Mutating a minibinder against a bacterial DUF86 domain-containing protein

The starting design is a helical minibinder of 91 residues that lays its second and third helices against the target, a bacterial DUF86 domain-containing protein. Every structure and every effect on binding described here is computed, not measured.

Target sequence: MVIANLNTARVLELLRFIEACLKELKPFSTVSVGEFLRDKKNPPFVESYLRRALEAVFDIGRHILAKTYGFKEIEYKVIAKELGERGIISRELSDTLYVMAGYRNRMVHFYREITPEELYSIAINNLKDFETFTKEIAVFVKSYEGKRVKK

Starting design: MNVEDVKKIAQKALEAFEAGKKDEALLTLANLQLAMRRQTDSEELRRQIYETFRKAYEAIKSNDPKAREKLKKYLAQIIELQRKIEELLAQ

Structure prediction before any mutation:
């Protein structure tokens, strides 16, 4: 039961990266969908920052699972479920991440499954899900570090 | 969310469009698209949601004299997609 080699500095750096992505996206909450759509650069801008934020979320999850449980799964939906089952994040957030795993696949535009209008809706309605993730991971990191000190 | 909820939201989008409030109609449908998409992992239903909403947005944004009739057609298809989602969830 040795939790060796969890790089908490890397986790915190990735959390800061997620927060930076969210900072780029938040101004769209004051922009109408029509205004958003008139600038053709806005949809790829939002797609890029959402995708990068999602990738960082799952990089954190993969790192924690690998270092604390020897888990080597790379599929995002499995990472989301395992984080919840192992109590690293709440069950509610685990279910949300499972849905968000599907967003990342759509955002790479491989199958053209996301419209600019839906992308706008995610940007103005769902940034809170990323914020919840960063909060719960920060709590996990504090708890992990507290257990190491008591040792 | 059920078929009756989707009907009400579709009606709100149509009323906004008829009132010349294109941004309101677009936002109403964008939020509906996201909510419907979340209800299913079916690739086929997700593809149909994508294409049907895409066509609805194009109708709203166009200056086509037939835009209203096209929008009504696509809103009816959106309502039918919700029925299909509910049928799949009931399995």
């Amino acid at each position: 039961m040795v939790i060796a080699n969890l790089n908490t500095a890397r986790v915190l750096e990735l959390l800061r990266f997620i927060e930076a992505c969210l900072k780029e996206l938040k101004p769209f909450s004051t922009v109408s969908v029509g205004e958003f759509l008139r600038d053709k650069k806005n949809p790829p801008f939002v797609e890029s920052y959402l995708r990068r934020a999602l990738e960082a979320v799952f990089d954190i999850g993969r790192h924690i699972l690998a270092k604390t449980y020897g888990f080597k799964e790379i599929e995002y939906k499995v990472i989301a479920k395992e984080l919840g089952e192992r109590g690293i994040i709440s069950r509610e957030l685990s279910d949300t991440l499972y849905v968000m795993a599907g967003y990342r696949n759509r955002m790479v535009h491989f199958y053209r499954e996301i419209t600019p209008e839906e992308l706008y809706s995610i940007a103005i309605n769902n940034l809170k899900d990323f914020e919840t993730f960063t909060k719960e991971i920060a709590v996990f990191v504090k708890s992990y570090e507290g257990k190491r000190v008591k040792k | 969310m059920n078929v009756e909820d989707v009907k009400k939201i579709a009606q709100k989008a149509l009323e906004a469009f008829e009132a010349g409030k294109k941004d309101e109609a677009l936002l109403t449908l964008a939020n509906l698209q996201l909510a419907m998409r979340r209800q299913t992992d079916s690739e086929e239903l997700r593809r149909q949601i994508y294409e049907t909403f895409r066509k609805a947005y194009e109708a709203i944004k166009s200056n086509d004299p037939k835009a209203r009739e096209k929008l009504k057609k696509y809103l009816a298809q959106i309502i039918e997609l919700q029925r299909k989602i509910e049928e799949l969830l009931a399995q």

The binder's second helix runs from the target's Ser32, Val33 and Gly34, along the target helix bearing Glu117, Glu118, Ser121 and Asn125, to the target's Val99, Tyr103 and Arg106. Its third helix covers the target loop from Arg112 to Thr115 and reaches Glu117. Each trial makes one mutation in the working design, the best one so far, and is judged against it.

Trial 1. The binder's Gln33, on the second helix, rests against the target's Thr115 and Glu118 and hydrogen bonds to both. Would you expect glutamine 33 to asparagine to destabilise the complex? Result: Yes, the complex is likely destabilised, and Gln33 stays. The shorter amide keeps its hold on Glu118 but lets go of Thr115. Nearby, the binder's Leu27 and Arg37 gain contacts, while its Leu34 leaves the target's Ser121 and its Arg38 loses hydrogen bonds to Tyr103 and Asn126. The helix may sit differently, but no single contact clearly explains the setback.

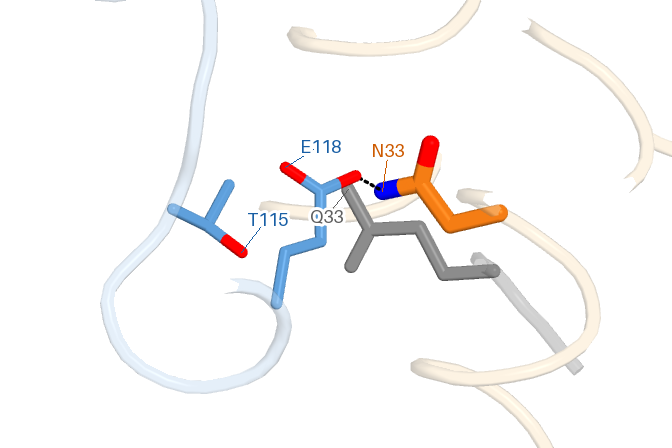
Glutamine 33 to asparagine beside the target's Thr115 and Glu118, with the old side chain gray, the new one orange and target residues blue. The close-ups each come from a single predicted structure, whose polar contacts are dashed; the description keeps to bonds found in a majority of the models.

Trial 2. On the third helix, the binder's Tyr50 lies across the target's Arg112, Glu113, Ile114 and Thr115. Would you expect tyrosine 50 to glycine to help the binder engage the target? Result: No, it should hinder engagement, so the tyrosine remains. Glycine only grazes Arg112 and Thr115. Removing the ring probably uncovers the loop, and glycine's flexibility also tends to weaken a helix.

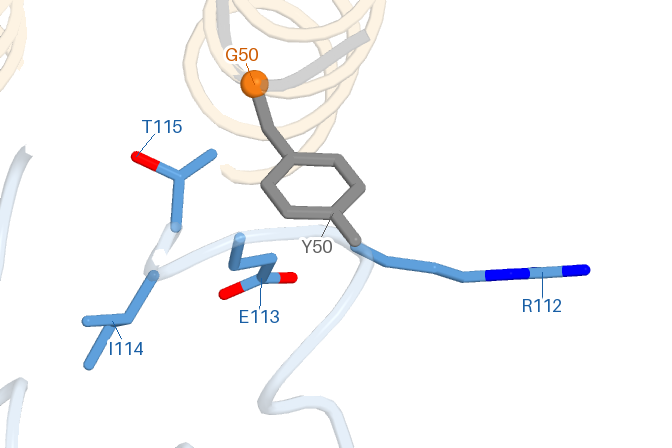
Tyrosine 50 to glycine, with the target's Arg112, Glu113, Ile114 and Thr115.

Trial 3. The binder's Ala30, on the second helix, sits against the target's Glu117. Would you keep the alanine 30 to lysine variant or drop it? Result: Drop it; predicted binding suffers badly. The variant cannot be placed reliably on the target, so there are no new contacts to read. A positive charge might seem a good match for Glu117, but there is probably no room for so long a side chain.

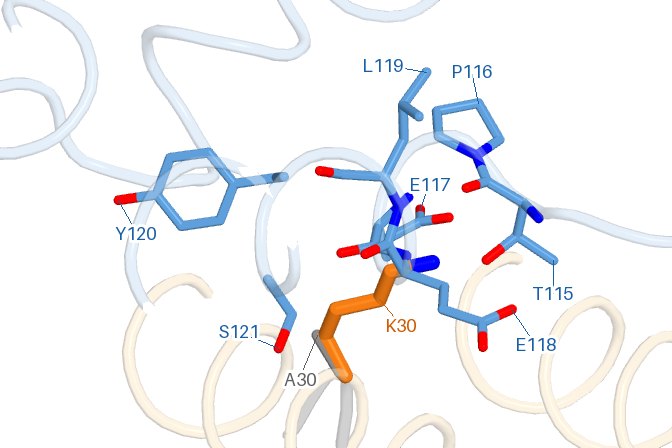
Alanine 30 to lysine, laid onto the earlier design's pose, with target residues Thr115 through Ser121.

Trial 4. The binder's Asn31, also on the second helix, hydrogen bonds to the target's Ser121 and Asn125. Is asparagine 31 to threonine positive, negative or null for affinity? Result: Negative, most likely, and Asn31 is retained. Threonine makes only faint contact with either partner, and the binder's Leu34 and Arg38 lose contacts as well. Asparagine's amide can both donate and accept hydrogen bonds, and threonine's shorter, branched side chain apparently cannot bridge the same gap.

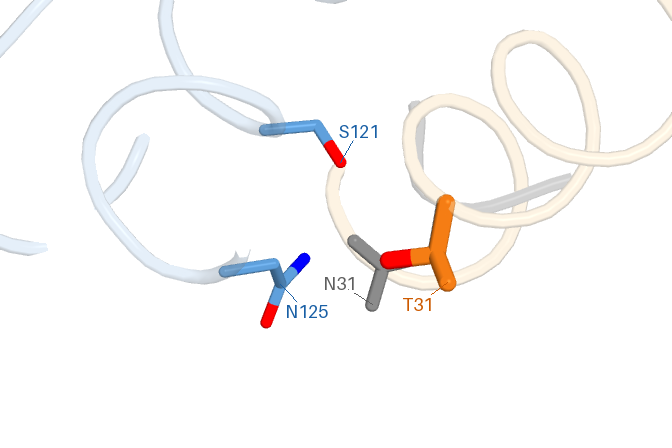
Asparagine 31 to threonine, with the target's Ser121 and Asn125.

Trial 5. Early in the second helix, the binder's Leu26 leans on the target's Val33. Would you expect leucine 26 to alanine to destabilise the complex? Result: Yes, the predicted complex is less stable, so leucine stays. Alanine hardly reaches Val33. The likely cost is the loss of a snug hydrophobic contact that shields both side chains from water.

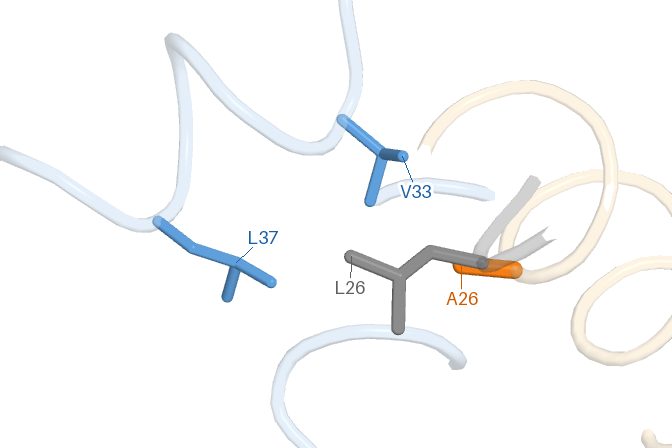
Leucine 26 to alanine, with the target's Val33 and Leu37.

Trial 6. The binder's Arg54, on the third helix, just brushes the target's Thr115. Would you expect arginine 54 to lysine to help the binder engage the target? Result: No, predicted engagement seems about the same, and the working design keeps Arg54. Lysine makes no lasting contact with the target, while the binder's Arg37 gains a salt bridge to Glu118. Exchanging one long, positive side chain for another probably matters little at the edge of the interface.

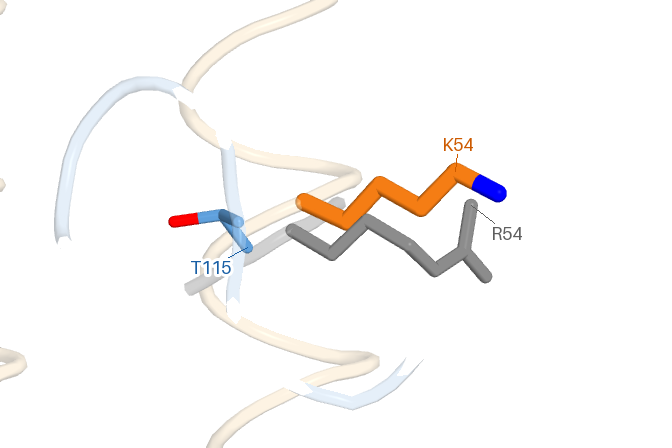
Arginine 54 to lysine, with the target's Thr115.

Trial 7. The binder's Leu26 still rests on the target's Val33. Would you keep the leucine 26 to arginine variant or drop it? Result: Drop it; binding is predicted to suffer. Arginine skims the target's Val33, Gly34 and Leu37 without settling, and the salt bridge from the binder's Lys61 to the target's Glu117 disappears. Taken with the alanine variant, this suggests that the patch needs close nonpolar packing, which length alone does not supply.

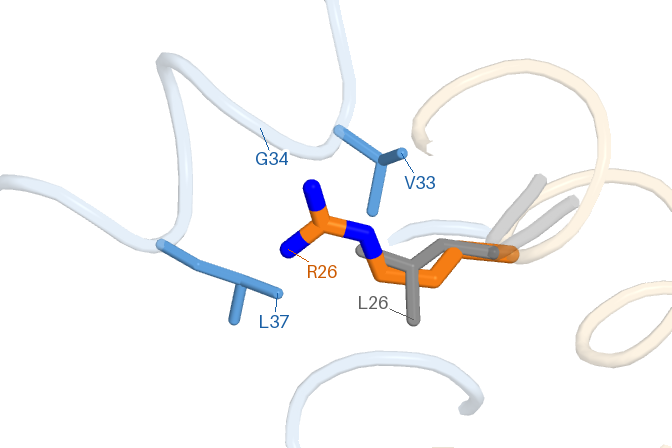
Leucine 26 to arginine, with the target's Val33, Gly34 and Leu37.

Trial 8. The methyl group of the binder's Ala30 lies against the target's Glu117. How would you rate alanine 30 to glutamate for affinity: positive, negative or null? Result: Strongly negative, most likely, so alanine stays. Again no trustworthy arrangement of the complex emerges. Repulsion from Glu117 could contribute, but lysine fares very poorly with the opposite charge, so crowding is the simpler inference for both.

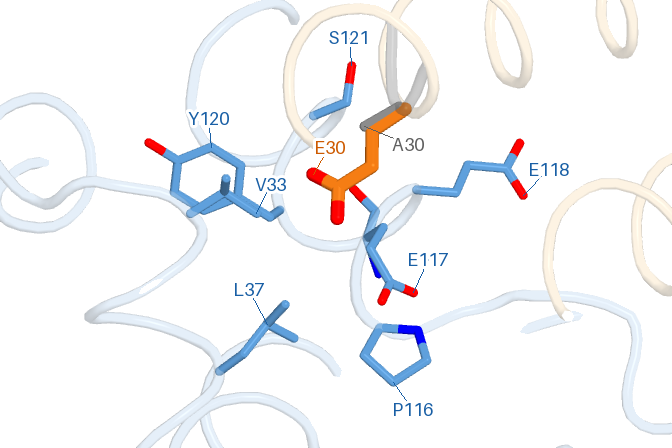
Alanine 30 to glutamate, laid onto the earlier design's pose, with the target's Val33, Leu37, Pro116, Glu117, Glu118, Tyr120 and Ser121.

Trial 9. The binder's Arg54 has only its glancing contact with the target's Thr115. Would you expect arginine 54 to leucine to destabilise the complex? Result: Yes, the complex is likely destabilised, and the mutation is set aside. Leucine actually fits more closely against Thr115, so the contacts do not explain the outcome. Since lysine is tolerated, this position may prefer a flexible, charged side chain to a greasy one.

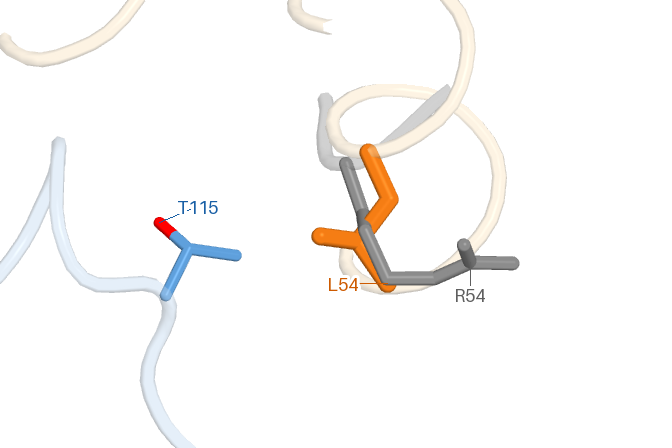
Arginine 54 to leucine, with the target's Thr115.

Trial 10. The binder's Tyr57, on the third helix, presses against the target's Thr115 and Glu117. Would you expect tyrosine 57 to phenylalanine to help the binder engage the target? Result: Yes, it should help, and Phe57 enters the working design. The ring keeps both partners. Elsewhere, the binder's Arg37 gains a hydrogen bond to the backbone of Glu113 and a salt bridge to Glu118, while its Tyr50 slips off Arg112. The tyrosine hydroxyl made no hydrogen bond to the target, so removing it may spare the cost of taking a polar group out of water.

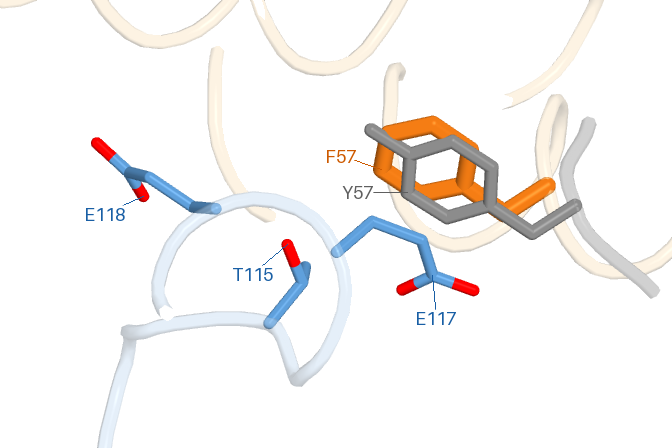
Tyrosine 57 to phenylalanine, with the target's Thr115, Glu117 and Glu118.

Trial 11. The binder's Glu43, near the start of the third helix, has no persistent partner on the target. Would you keep the glutamate 43 to arginine variant or drop it? Result: Either way; predicted binding hardly shifts, and Glu43 remains. Arginine reaches the target's Phe110 and forms a salt bridge with Glu113. Such pairings at an interface's rim may earn little, because water already accommodates both charges well.

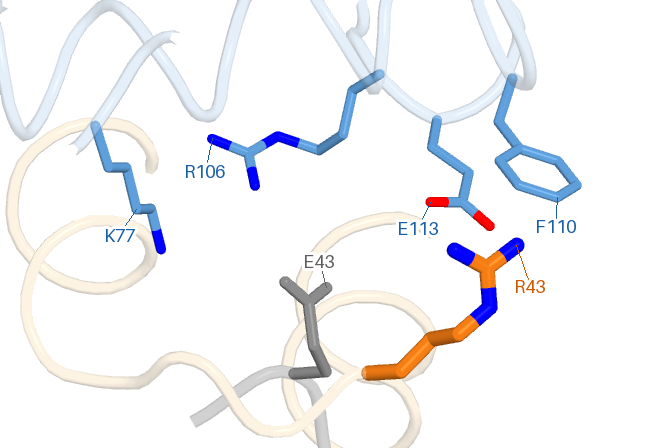
Glutamate 43 to arginine, with the target's Lys77, Arg106, Phe110 and Glu113.

Trial 12. The binder's Ala30 remains in contact with the target's Glu117. Is alanine 30 to serine positive, negative or null for affinity? Result: Null, most likely, so the working design keeps alanine. Serine stays against Glu117 and hydrogen bonds to the target's Ser121 through both side chain and backbone. Those bonds may merely replace ones made to water. That serine is tolerated where lysine and glutamate are not supports the idea of a size limit.

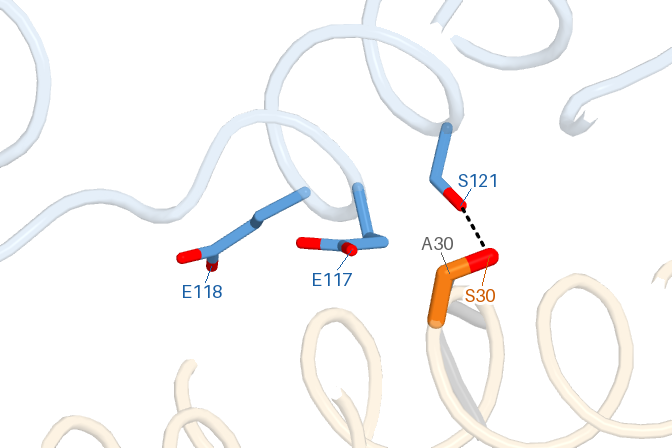
Alanine 30 to serine, with the target's Glu117, Glu118 and Ser121.

Trial 13. In the working design, the binder's Gln33 hydrogen bonds to the target's Thr115 and lies against Glu118. Would you expect glutamine 33 to serine to destabilise the complex? Result: No, the complex is likely stabilised, and Ser33 is carried forward. Serine gives up Thr115 and hydrogen bonds to Glu118, while the binder's Leu27 gains contact with the target's Ser121 and Ile124. Asparagine also bonded to Glu118 and fared worse, though before Phe57 was in place, so that bond alone is not the explanation. Perhaps the more compact serine makes it while letting the helix nestle closer.

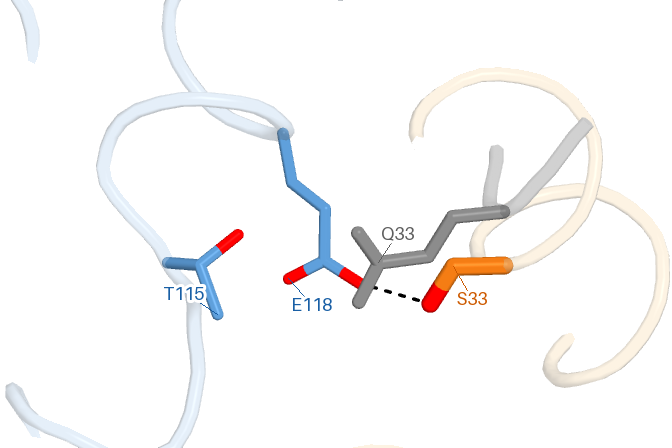
Glutamine 33 to serine, with the target's Thr115 and Glu118.

Trial 14. The binder's Arg37, on the second helix, now hydrogen bonds to the backbone of the target's Glu113 and forms a salt bridge with Glu118. Would you expect arginine 37 to aspartate to help the binder engage the target? Result: Yes, it should help, and Asp37 joins the working design. Aspartate tucks against the target's Arg106 and forms salt bridges with both Arg106 and Arg112. The binder's Tyr50 gains a hydrogen bond to Glu113, although its Arg46 comes up against Arg112 and its Asp41 loses a salt bridge to Lys77. In the starting design Arg37 lay close to the like charge of Arg106, so an acid probably suits this spot better.

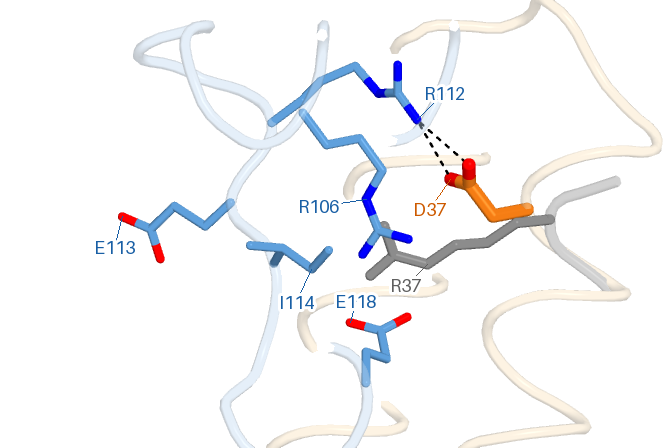
Arginine 37 to aspartate, with the target's Arg106, Arg112, Glu113, Ile114 and Glu118.

Trial 15. The binder's Arg46, on the third helix, touches the target's Arg112 and lies near Lys77, both positive like itself. Would you keep the arginine 46 to glutamine variant or drop it? Result: Either way; computed binding is about the same, and Arg46 stays. Glutamine finds no consistent target partner, and the binder's Asp41 regains its salt bridge to Lys77. Relief from repulsion may be offset by the lost contact with Arg112.

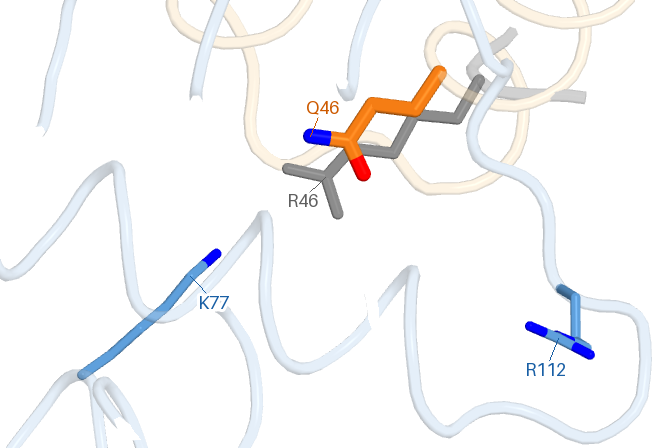
Arginine 46 to glutamine, with the target's Lys77 and Arg112.

The best design overall carries tyrosine 57 to phenylalanine, glutamine 33 to serine and arginine 37 to aspartate. It is predicted to bind far better than the starting design, and its interface is modelled with confidence.

Final design: MNVEDVKKIAQKALEAFEAGKKDEALLTLANLSLAMDRQTDSEELRRQIYETFRKAFEAIKSNDPKAREKLKKYLAQIIELQRKIEELLAQ

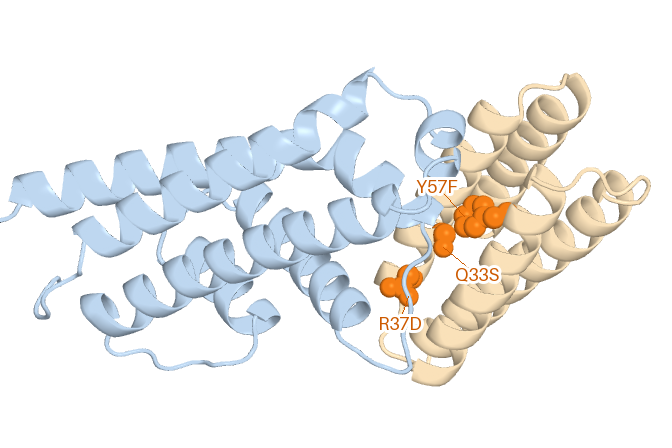
The whole final complex, with the target pale blue, the binder pale orange and the side chains that differ from the start shown as orange spheres.

What does this target want from a binder? On the binder's second helix, the predictions favor leucine at 26 against the target's Val33, a small residue at 30 beside Glu117, asparagine at 31 for Ser121 and Asn125, serine at 33 for Glu118, and aspartate at 37 for Arg106 and Arg112. On the third helix, they favor aromatic rings: tyrosine at 50 over the target loop and phenylalanine at 57 against Thr115 and Glu117. The binder's Asp23, Leu27, Leu34, Arg38 and Lys61 also line the modelled interface, but are untested.

Above all, the predictions argue against long, charged side chains at binder position 30. They also disfavor alanine or arginine at 26, threonine at 31, asparagine at 33, glycine at 50 and leucine at 54. Arginine at 43, glutamine at 46 and lysine at 54 make little predicted difference, so an added salt bridge or a relieved repulsion at the rim should not be assumed to improve a design.